Fitting a nanobody to an acidic sheet on a chromo domain-containing protein

A surface that mixes greasy side chains with acidic ones asks a binder to bury the first kind without stranding the charges of the second. The site on this chromo domain-containing protein from Gemmatimonadota posed that problem, with aromatic and aliphatic residues lying among glutamates on neighbouring strands. No experiment stood behind the structures or outcomes described here; all were computed predictions.

Target sequence, possibly a single domain of the protein: MKDATLGGYIREHERPPAFEGRDGDSYTVEIITELSDEGTWCAYLFFLRWEGDEPIGHVESEYLVEAATEAAVRAEVGKLTLHEVRRVLDGLVSG

Starting nanobody: EVQLVESGGGLVQAGGSLRLSCVASGIIDRSDLLAWYRQPPGNERDWVATIVLDDTYYADSVKGRFTVSRDNAKNTLYLQMNSLEPEDTATYYCWDGKNKIWGQGTLVTVSS

Backbone model:
Amino acid sequence: MKDATLGGYIREHERPPAFEGRDGDSYTVEIITELSDEGTWCAYLFFLRWEGDEPIGHVESEYLVEAATEAAVRAEVGKLTLHEVRRVLDGLVSG
Amino acid sequence: EVQLVESGGGLVQAGGSLRLSCVASGIIDRSDLLAWYRQPPGNERDWVATIVLDDTYYADSVKGRFTVSRDNAKNTLYLQMNSLEPEDTATYYCWDGKNKIWGQGTLVTVSS
């Protein structure tokens, strides 16, 4: 769906969405959460690059969200639409 | 200047098992893409297995028989190979996708 969110897609399909980056390669995306040194949670997007069935590389966004709990940062990043996620990927790849 | 050193190869009978190790000279973490490839005699290097973000991925030819894992405290990547077949005979290489470097390889020979 064009307006689906990242969190909604993962929940409905039980797998990460896949994109073709502007470089022509296939990517899947995951939400990564980390506990910072300051005691807050941060989240970013991790894009795994594929050639057929083989993962061959990765690119990551900057931290996109910071909040008090892991659930909060995951939920906030999950509100990104798949279109917005695609834009993040395209900004990370130089093709 | 990260280096990768494979070990654990050798001669084994079909149906047997081997565990390969790949020790990295630098620190590895779960976001690093680490993989095993193999090069059969006279052939190209083929992908075997990858681990990244604690997820594992396998070539169809080894699924169910091989297991990739890592121990970040020891900076070591492992490949457990079970139910070995003569077609698994190859030099096995580890690959670090972050630094884009290969190890020197360890030879596995599976006899019938």
């Amino acid at each position: 769906m064009k307006d689906a969110t990242l969190g909604g897609y993962i929940r409905e399909h039980e797998r990460p969405p896949a994109f073709e980056g502007r470089d022509g390669d296939s990517y899947t995306v995951e939400i990564i959460t980390e506990l910072s040194d300051e005691g807050t949670w941060c989240a970013y997007l991790f894009f795994l690059r594929w050639e057929g069935d083989e993962p061959i590389g990765h690119v990551e966004s900057e931290y996109l969200v910071e909040a008090a709990t892991e659930a909060a940062v995951r939920a906030e990043v999950g509100k990104l639409t798949l279109h917005e996620v695609r834009r993040v990927l395209d900004g990370l790849v130089s093709g | 200047e990260v280096q990768l050193v494979e070990s654990g190869g050798g001669l084994v009978q079909a149906g047997g098992s081997l565990r390969l190790s790949c020790v990295a000279s630098g620190i590895i973490d779960r976001s690093d893409l680490l993989a095993w490839y193999r090069q059969p005699p006279g052939n190209e290097r083929d992908w075997v297995a990858t681990i990244v973000l604690d997820d594992t991925y396998y070539a169809d030819s080894v699924k169910g028989r091989f297991t990739v894992s890592r121990d970040n405290a020891k900076n070591t990547l492992y490949l457990q190979m079970n139910s070995l077949e003569p077609e698994d005979t190859a030099t096995y290489y580890c690959w670090d996708g972050k630094n884009k470097i290969w190890g020197q390889g360890t030879l596995v020979t599976v006899s019938s």

Numbering ran sequentially along each chain, without an antibody scheme. At the outset, the nanobody's CDR1, CDR2 and framework residues Y37 and W47 lay against the target. Each mutant was built on the incumbent, the best design so far, and compared with it. All edits were to the nanobody, and target residues are labelled as such.

The first mutant was R30D+T50S. R30 in CDR1 had only grazed target I32, while T50 in CDR2 rested on target P55. This variant was predicted to bind far less avidly than the incumbent, and no reliable pose emerged. Serine lacks threonine's methyl group, and aspartate added negative charge near an acidic surface, so either edit could have been costly.

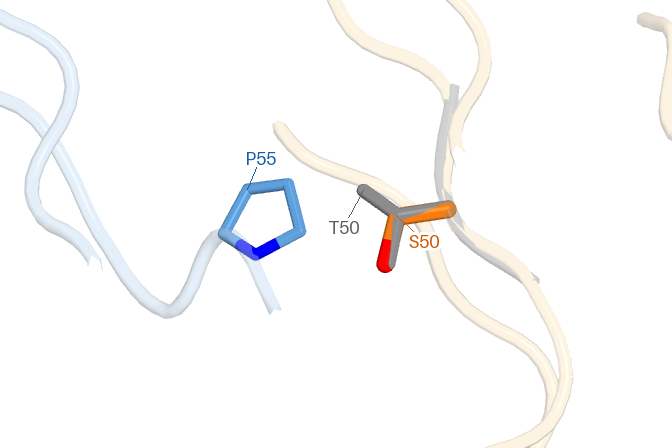
T50S beside target P55, overlaid on the earlier pose, with the old side chain gray, the new one orange and target residues blue. Each close-up shows one of several predicted models, with close polar atoms joined by dashes; a bond that most other predictions lack is treated as absent in the text.

In L33H+Y57W, the leucine in CDR1 had covered target P55, I56 and G57, and the tyrosine in CDR2 had met target L48, W50 and P55. Predicted affinity fell sharply, and the nanobody could not be placed with confidence. A polar histidine may have suited this nonpolar patch poorly, or tryptophan may have been too bulky.

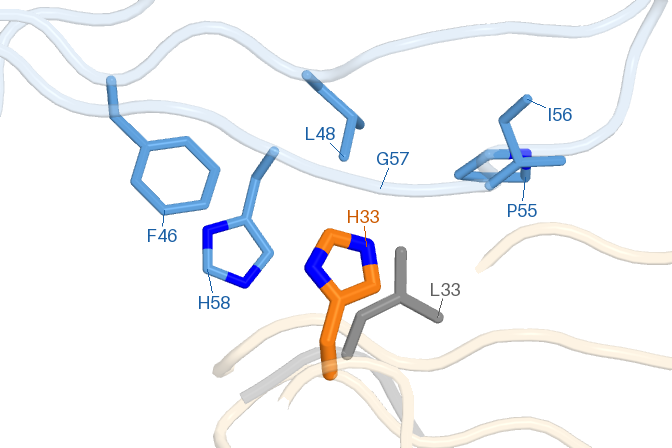
L33H overlaid on the earlier pose, with target F46, L48 and P55 through H58.

D29R+S31N altered two CDR1 residues: D29 had no stable partner, and S31 brushed target F46 and H58. The model indicated a stronger interface, and this mutant became the incumbent. N31 hydrogen-bonded to target Y44 and lay against target F46, probably helped by its longer reach. R29 made no lasting contact, though its charge may have suited the acidic surroundings. The gain came despite nanobody K100 approaching the like-charged target R49.

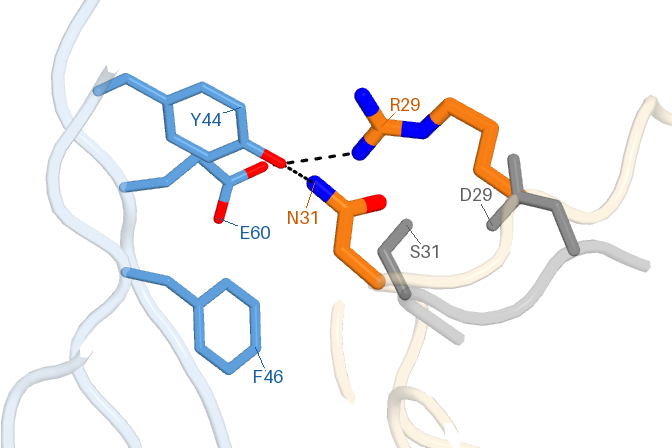
S31N and D29R with target Y44, F46 and E60.

T50R+Y57W replaced two CDR2 residues that shared target P55, with Y57 also touching target W50. The variant was expected to bind much more weakly than the incumbent. It yielded no credible pose, perhaps because two larger side chains crowded the proline. Y57W had now appeared in two heavy losses, though never alone.

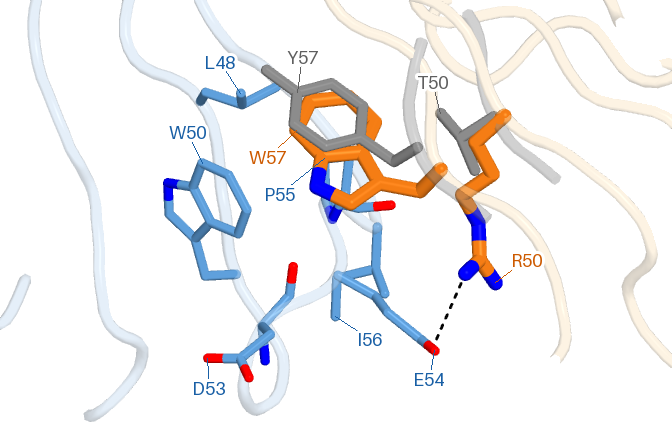
Y57W and T50R with target L48, W50 and D53 through I56.

Next came T50L+L53W+Y57L+W95A. Besides the two residues on target P55, it changed L53, which sat on target I32 and F46, and W95 in CDR3, which had no regular target contact. Computed affinity was severely compromised, and the binding geometry was unresolved. The new side chains were all nonpolar, suggesting that greasiness could not substitute for shape, although losing W95 might also have disturbed the nanobody itself.

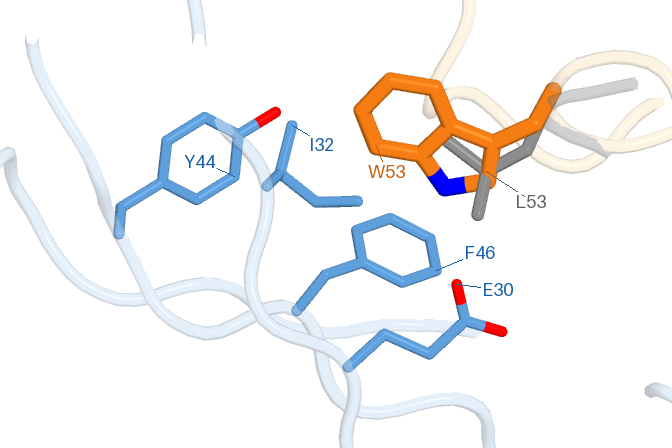
L53W overlaid on the earlier pose, with target E30, I32, Y44 and F46.

D55K+K98W changed a CDR2 aspartate lying near the like-charged target E30 and a CDR3 lysine that skimmed target H58. The modelled interface strengthened, and both edits were carried forward. K55 formed a salt bridge with target E30, W98 lay across target H58 and E60, and nanobody L53 now also reached target E30. Relieved repulsion and added packing were both plausible causes. In this new incumbent, R29 also paired with target E60.

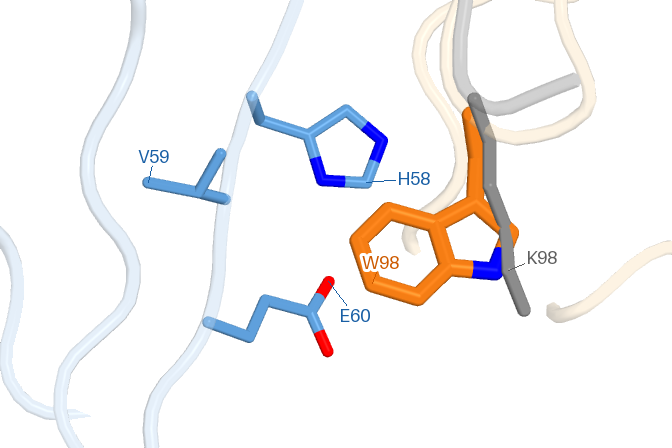
K98W with target H58, V59 and E60.

N31Y+L33I+L53Y+Y57N touched both CDR1 and CDR2. N31 had bonded to target Y44, and L33 had covered target P55 through G57 while making a backbone hydrogen bond to target H58. L53 had met target E30, I32 and F46, and Y57 target W50 and P55. The variant was predicted to bind far less tightly, with no dependable pose. Reshaping four contact residues together probably spoiled the fit, but no single cause could be identified.

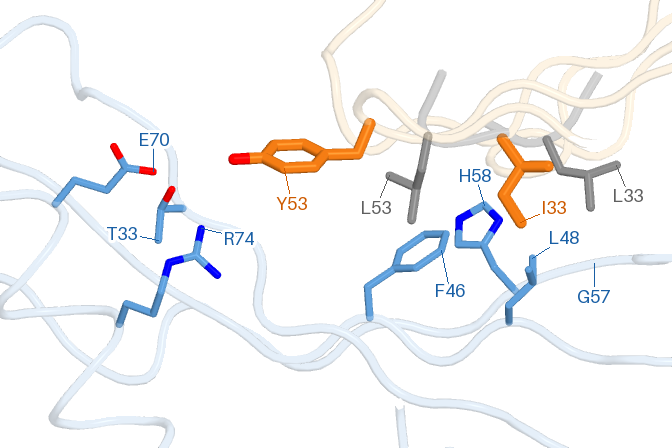
L33I and L53Y with target residues including F46, L48, G57 and H58.

In T50V+W98H, the threonine had contacted target P55 and the tryptophan target H58 and E60. Predicted affinity declined. V50 still met the proline, but H98 held no stable contact, and nanobody L53 left target E30. New contacts from nanobody N31, K55 and Y57 did not compensate. The smaller ring at 98 was the likelier cause, though the missing hydroxyl at 50 could have mattered.

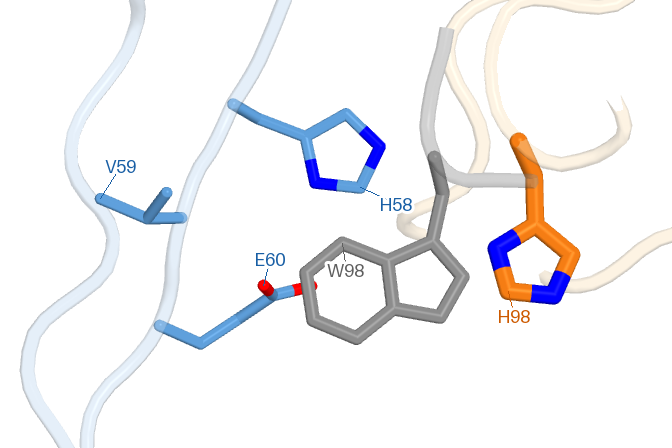
W98H with target H58, V59 and E60.

N31L+D32H replaced the asparagine bonded to target Y44 and an aspartate at the edge of target H58. The model pointed to a much weaker interface. L31 found no partner, while H32 touched target F46 and hydrogen-bonded to target E60. Nanobody R30 took over the salt bridge to that glutamate from R29, and L53 lost target E30. CDR1 seemed to have shifted unfavourably, so that even appealing new contacts brought no net benefit.

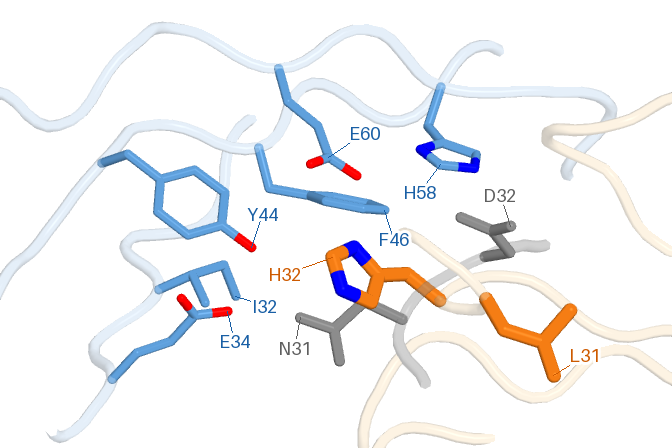
D32H and N31L with target residues including Y44, F46, H58 and E60.

D32S+L33F changed the same lightly engaged aspartate and the leucine over target P55 through G57. The variant was expected to bind less avidly than the incumbent. F33 covered more ground, adding packing against target L48 and H58, but S32 made no consistent contact and nanobody R29 lost its bridge to target E60. D32 may have helped to shape the loop, though the two edits could not be separated.

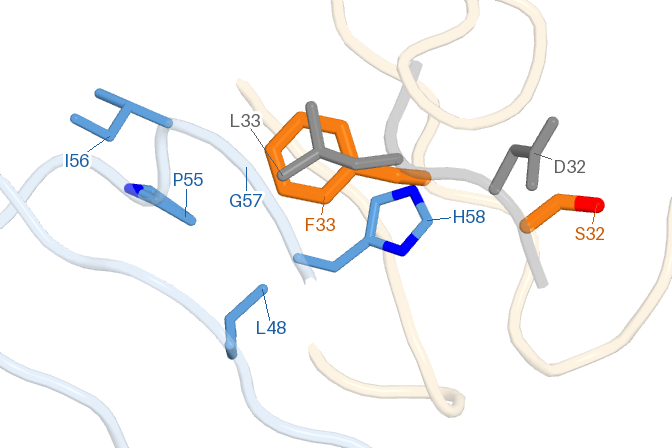
L33F and D32S with target L48 and P55 through H58.

L33V+L53I exchanged two leucines, one on target P55 through G57 and the other on target E30, I32 and F46. Computed affinity dropped steeply, and the nanobody adopted a different pose. V33 now faced target Y44, F46 and E60, while I53 retained only target I32. Both replacements branch close to the backbone, which may have prevented them from filling the same spaces.

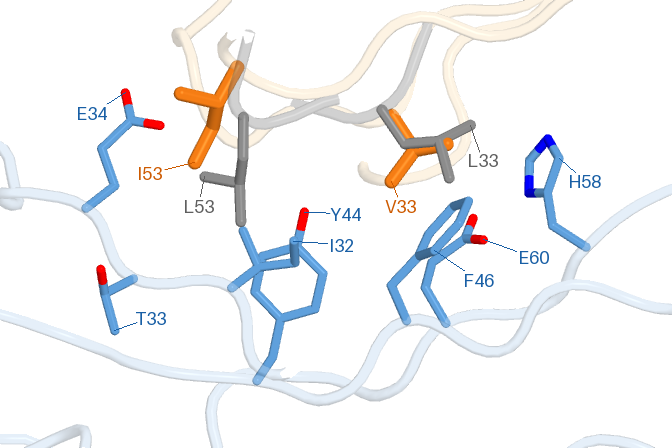
L33V and L53I with target residues including I32, Y44, F46 and E60, the old binder overlaid on the new pose.

R29F+D32Y+L33I+T50S replaced the arginine paired with target E60, the aspartate beside target H58, and two residues lying on target P55. The modelled interface was greatly weakened, with no convincing placement. Removing a salt bridge while adding two aromatic rings to CDR1 may have disrupted the loop, and L33I and T50S had each featured in an earlier loss.

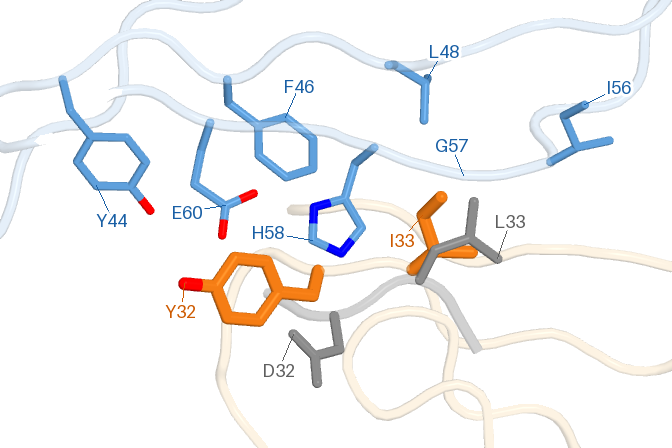
L33I and D32Y with target residues including Y44, F46, H58 and E60.

In D32S+G97D+W98R+K100Q, D32 and the CDR3 residue G97 had scarcely reached target H58, W98 had covered target H58 and E60, and K100 had no firm contact. The variant was predicted to bind about as well as the incumbent, which stayed. D97 lay against target G57 and H58 and hydrogen-bonded to the latter's backbone. R98 touched target H58 and bridged to target E60. S32 and Q100 were unengaged. The gains may have been offset by nanobody R29 losing target E60 and L53 losing target E30.

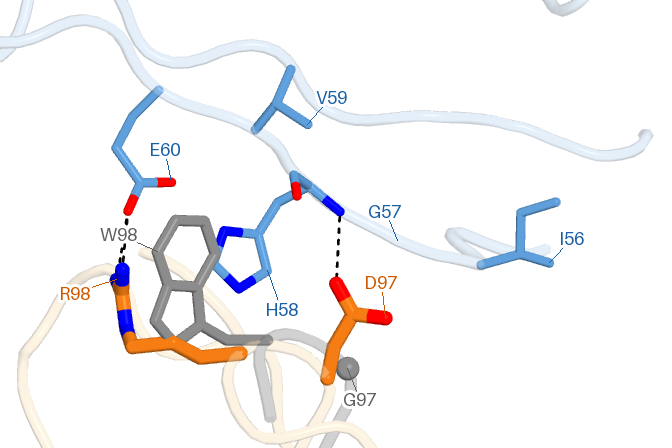
W98R and G97D with target I56 through E60.

L33F+D54G+G97D+W98R combined the earlier edits to the leucine over target P55 through G57 and the CDR3 pair near target H58 and E60 with a change to D54, an unengaged CDR2 residue. Predicted affinity improved, making this mutant the incumbent. F33 spanned target L48 and P55 through H58, D97 bonded to both the backbone and side chain of target H58, and R98 paired with target E60. Nanobody R29 switched from that glutamate to target E34, which N31 also engaged, while Y37 lost its bond to target E54.

G54 touched nothing, but may have helped by removing a negative charge or loosening the turn. The other three edits had previously appeared only alongside D32S, so keeping D32 may also have mattered. The gain could be credited only to the combination.

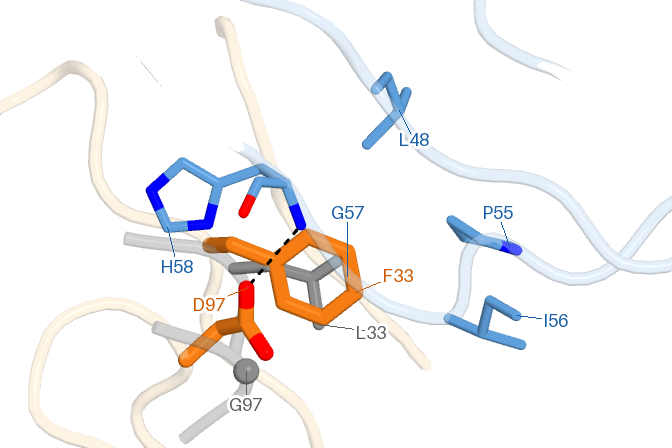
L33F and G97D with target L48 and P55 through H58.

R29D+L34M changed an arginine now bonded to target E34 and Y44, and a CDR1 leucine with no stable target contact. The model left the interface about as strong as before, and the incumbent was kept. Yet D29 sat near the like-charged target E34, nanobody N31 lost its bonds to target E34 and Y44, and M34 gained no partner. The contacts did not explain this tolerance, which suggested that the polar network was dispensable here.

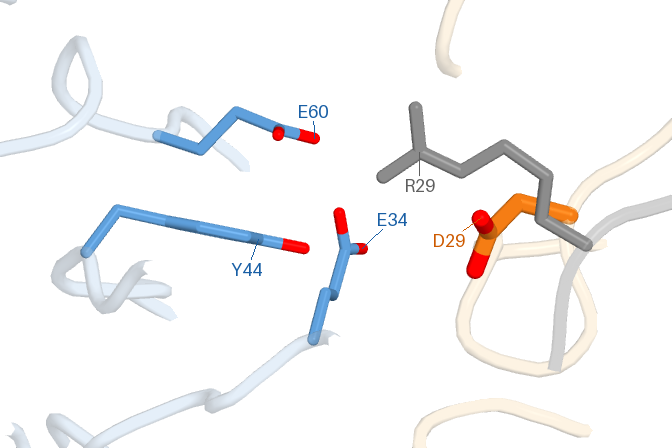
R29D with target E34, Y44 and E60.

R29A+F33W replaced that same arginine and the phenylalanine over target L48 and P55 through H58. The variant was predicted to bind far less avidly. A29 made no contact, and nanobody N31 again lost both hydrogen bonds. W33 kept the phenylalanine's partners and added a bond to the backbone of target G57. Since similar losses around R29 had just been tolerated, the tryptophan was the likelier cause, perhaps by being too large to seat well.

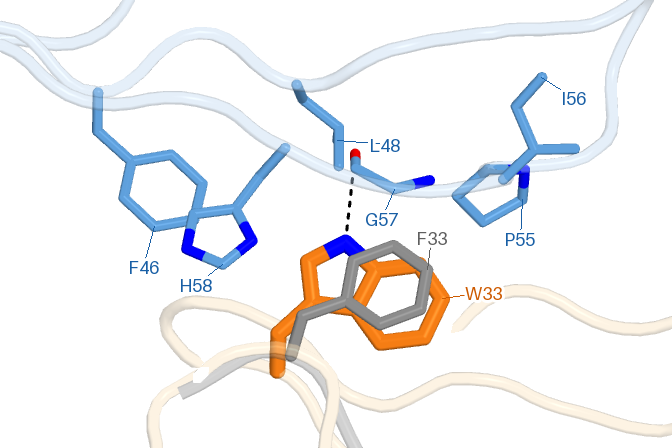
F33W with target F46, L48 and P55 through H58.

The best design overall was therefore the one produced by L33F+D54G+G97D+W98R. Relative to the start, it carried D29R+S31N+L33F+D54G+D55K+G97D+K98R and was predicted to bind far better, with a confidently modelled interface.

Final nanobody: EVQLVESGGGLVQAGGSLRLSCVASGIIRRNDFLAWYRQPPGNERDWVATIVLGKTYYADSVKGRFTVSRDNAKNTLYLQMNSLEPEDTATYYCWDDRNKIWGQGTLVTVSS

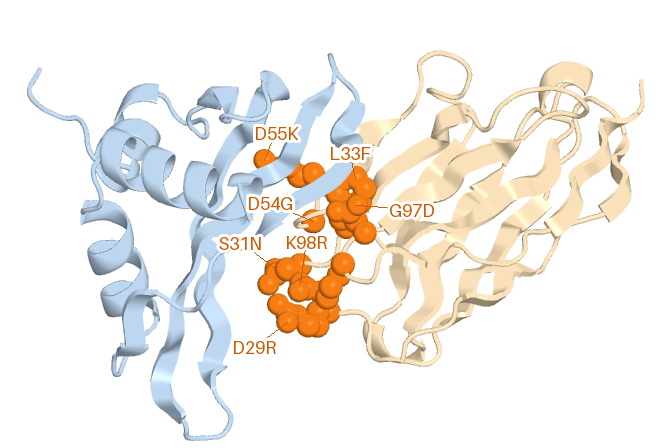
The final complex, with the target pale blue, the nanobody pale orange and side chains differing from the start as orange spheres.

For this target, the predictions favoured closely fitted packing over target F46, L48 and P55 through H58. Nanobody position 33 suited leucine or, with the accompanying edits, phenylalanine. W47, T50 and Y57 surrounded target P55, V52 met target F46 and L48, and L53 reached target I32 and F46. Every mutant altering T50, L53 or Y57 fared worse, as did those with histidine, isoleucine, valine or tryptophan at 33, although none of these edits was tested alone.

Around that core, the predictions favoured polar partners: aspartate at 97 for target H58, arginine at 98 for target E60, and asparagine at 31 for target Y44 and E34. Arginine at 29 appeared optional. Replacing the aspartate at 55, near target E30, was part of a gain, though the lysine's salt bridge was not a steady feature of the final interface. The main things to avoid were bulkier or differently branched side chains in the core, and trusting an added contact without considering what it displaced.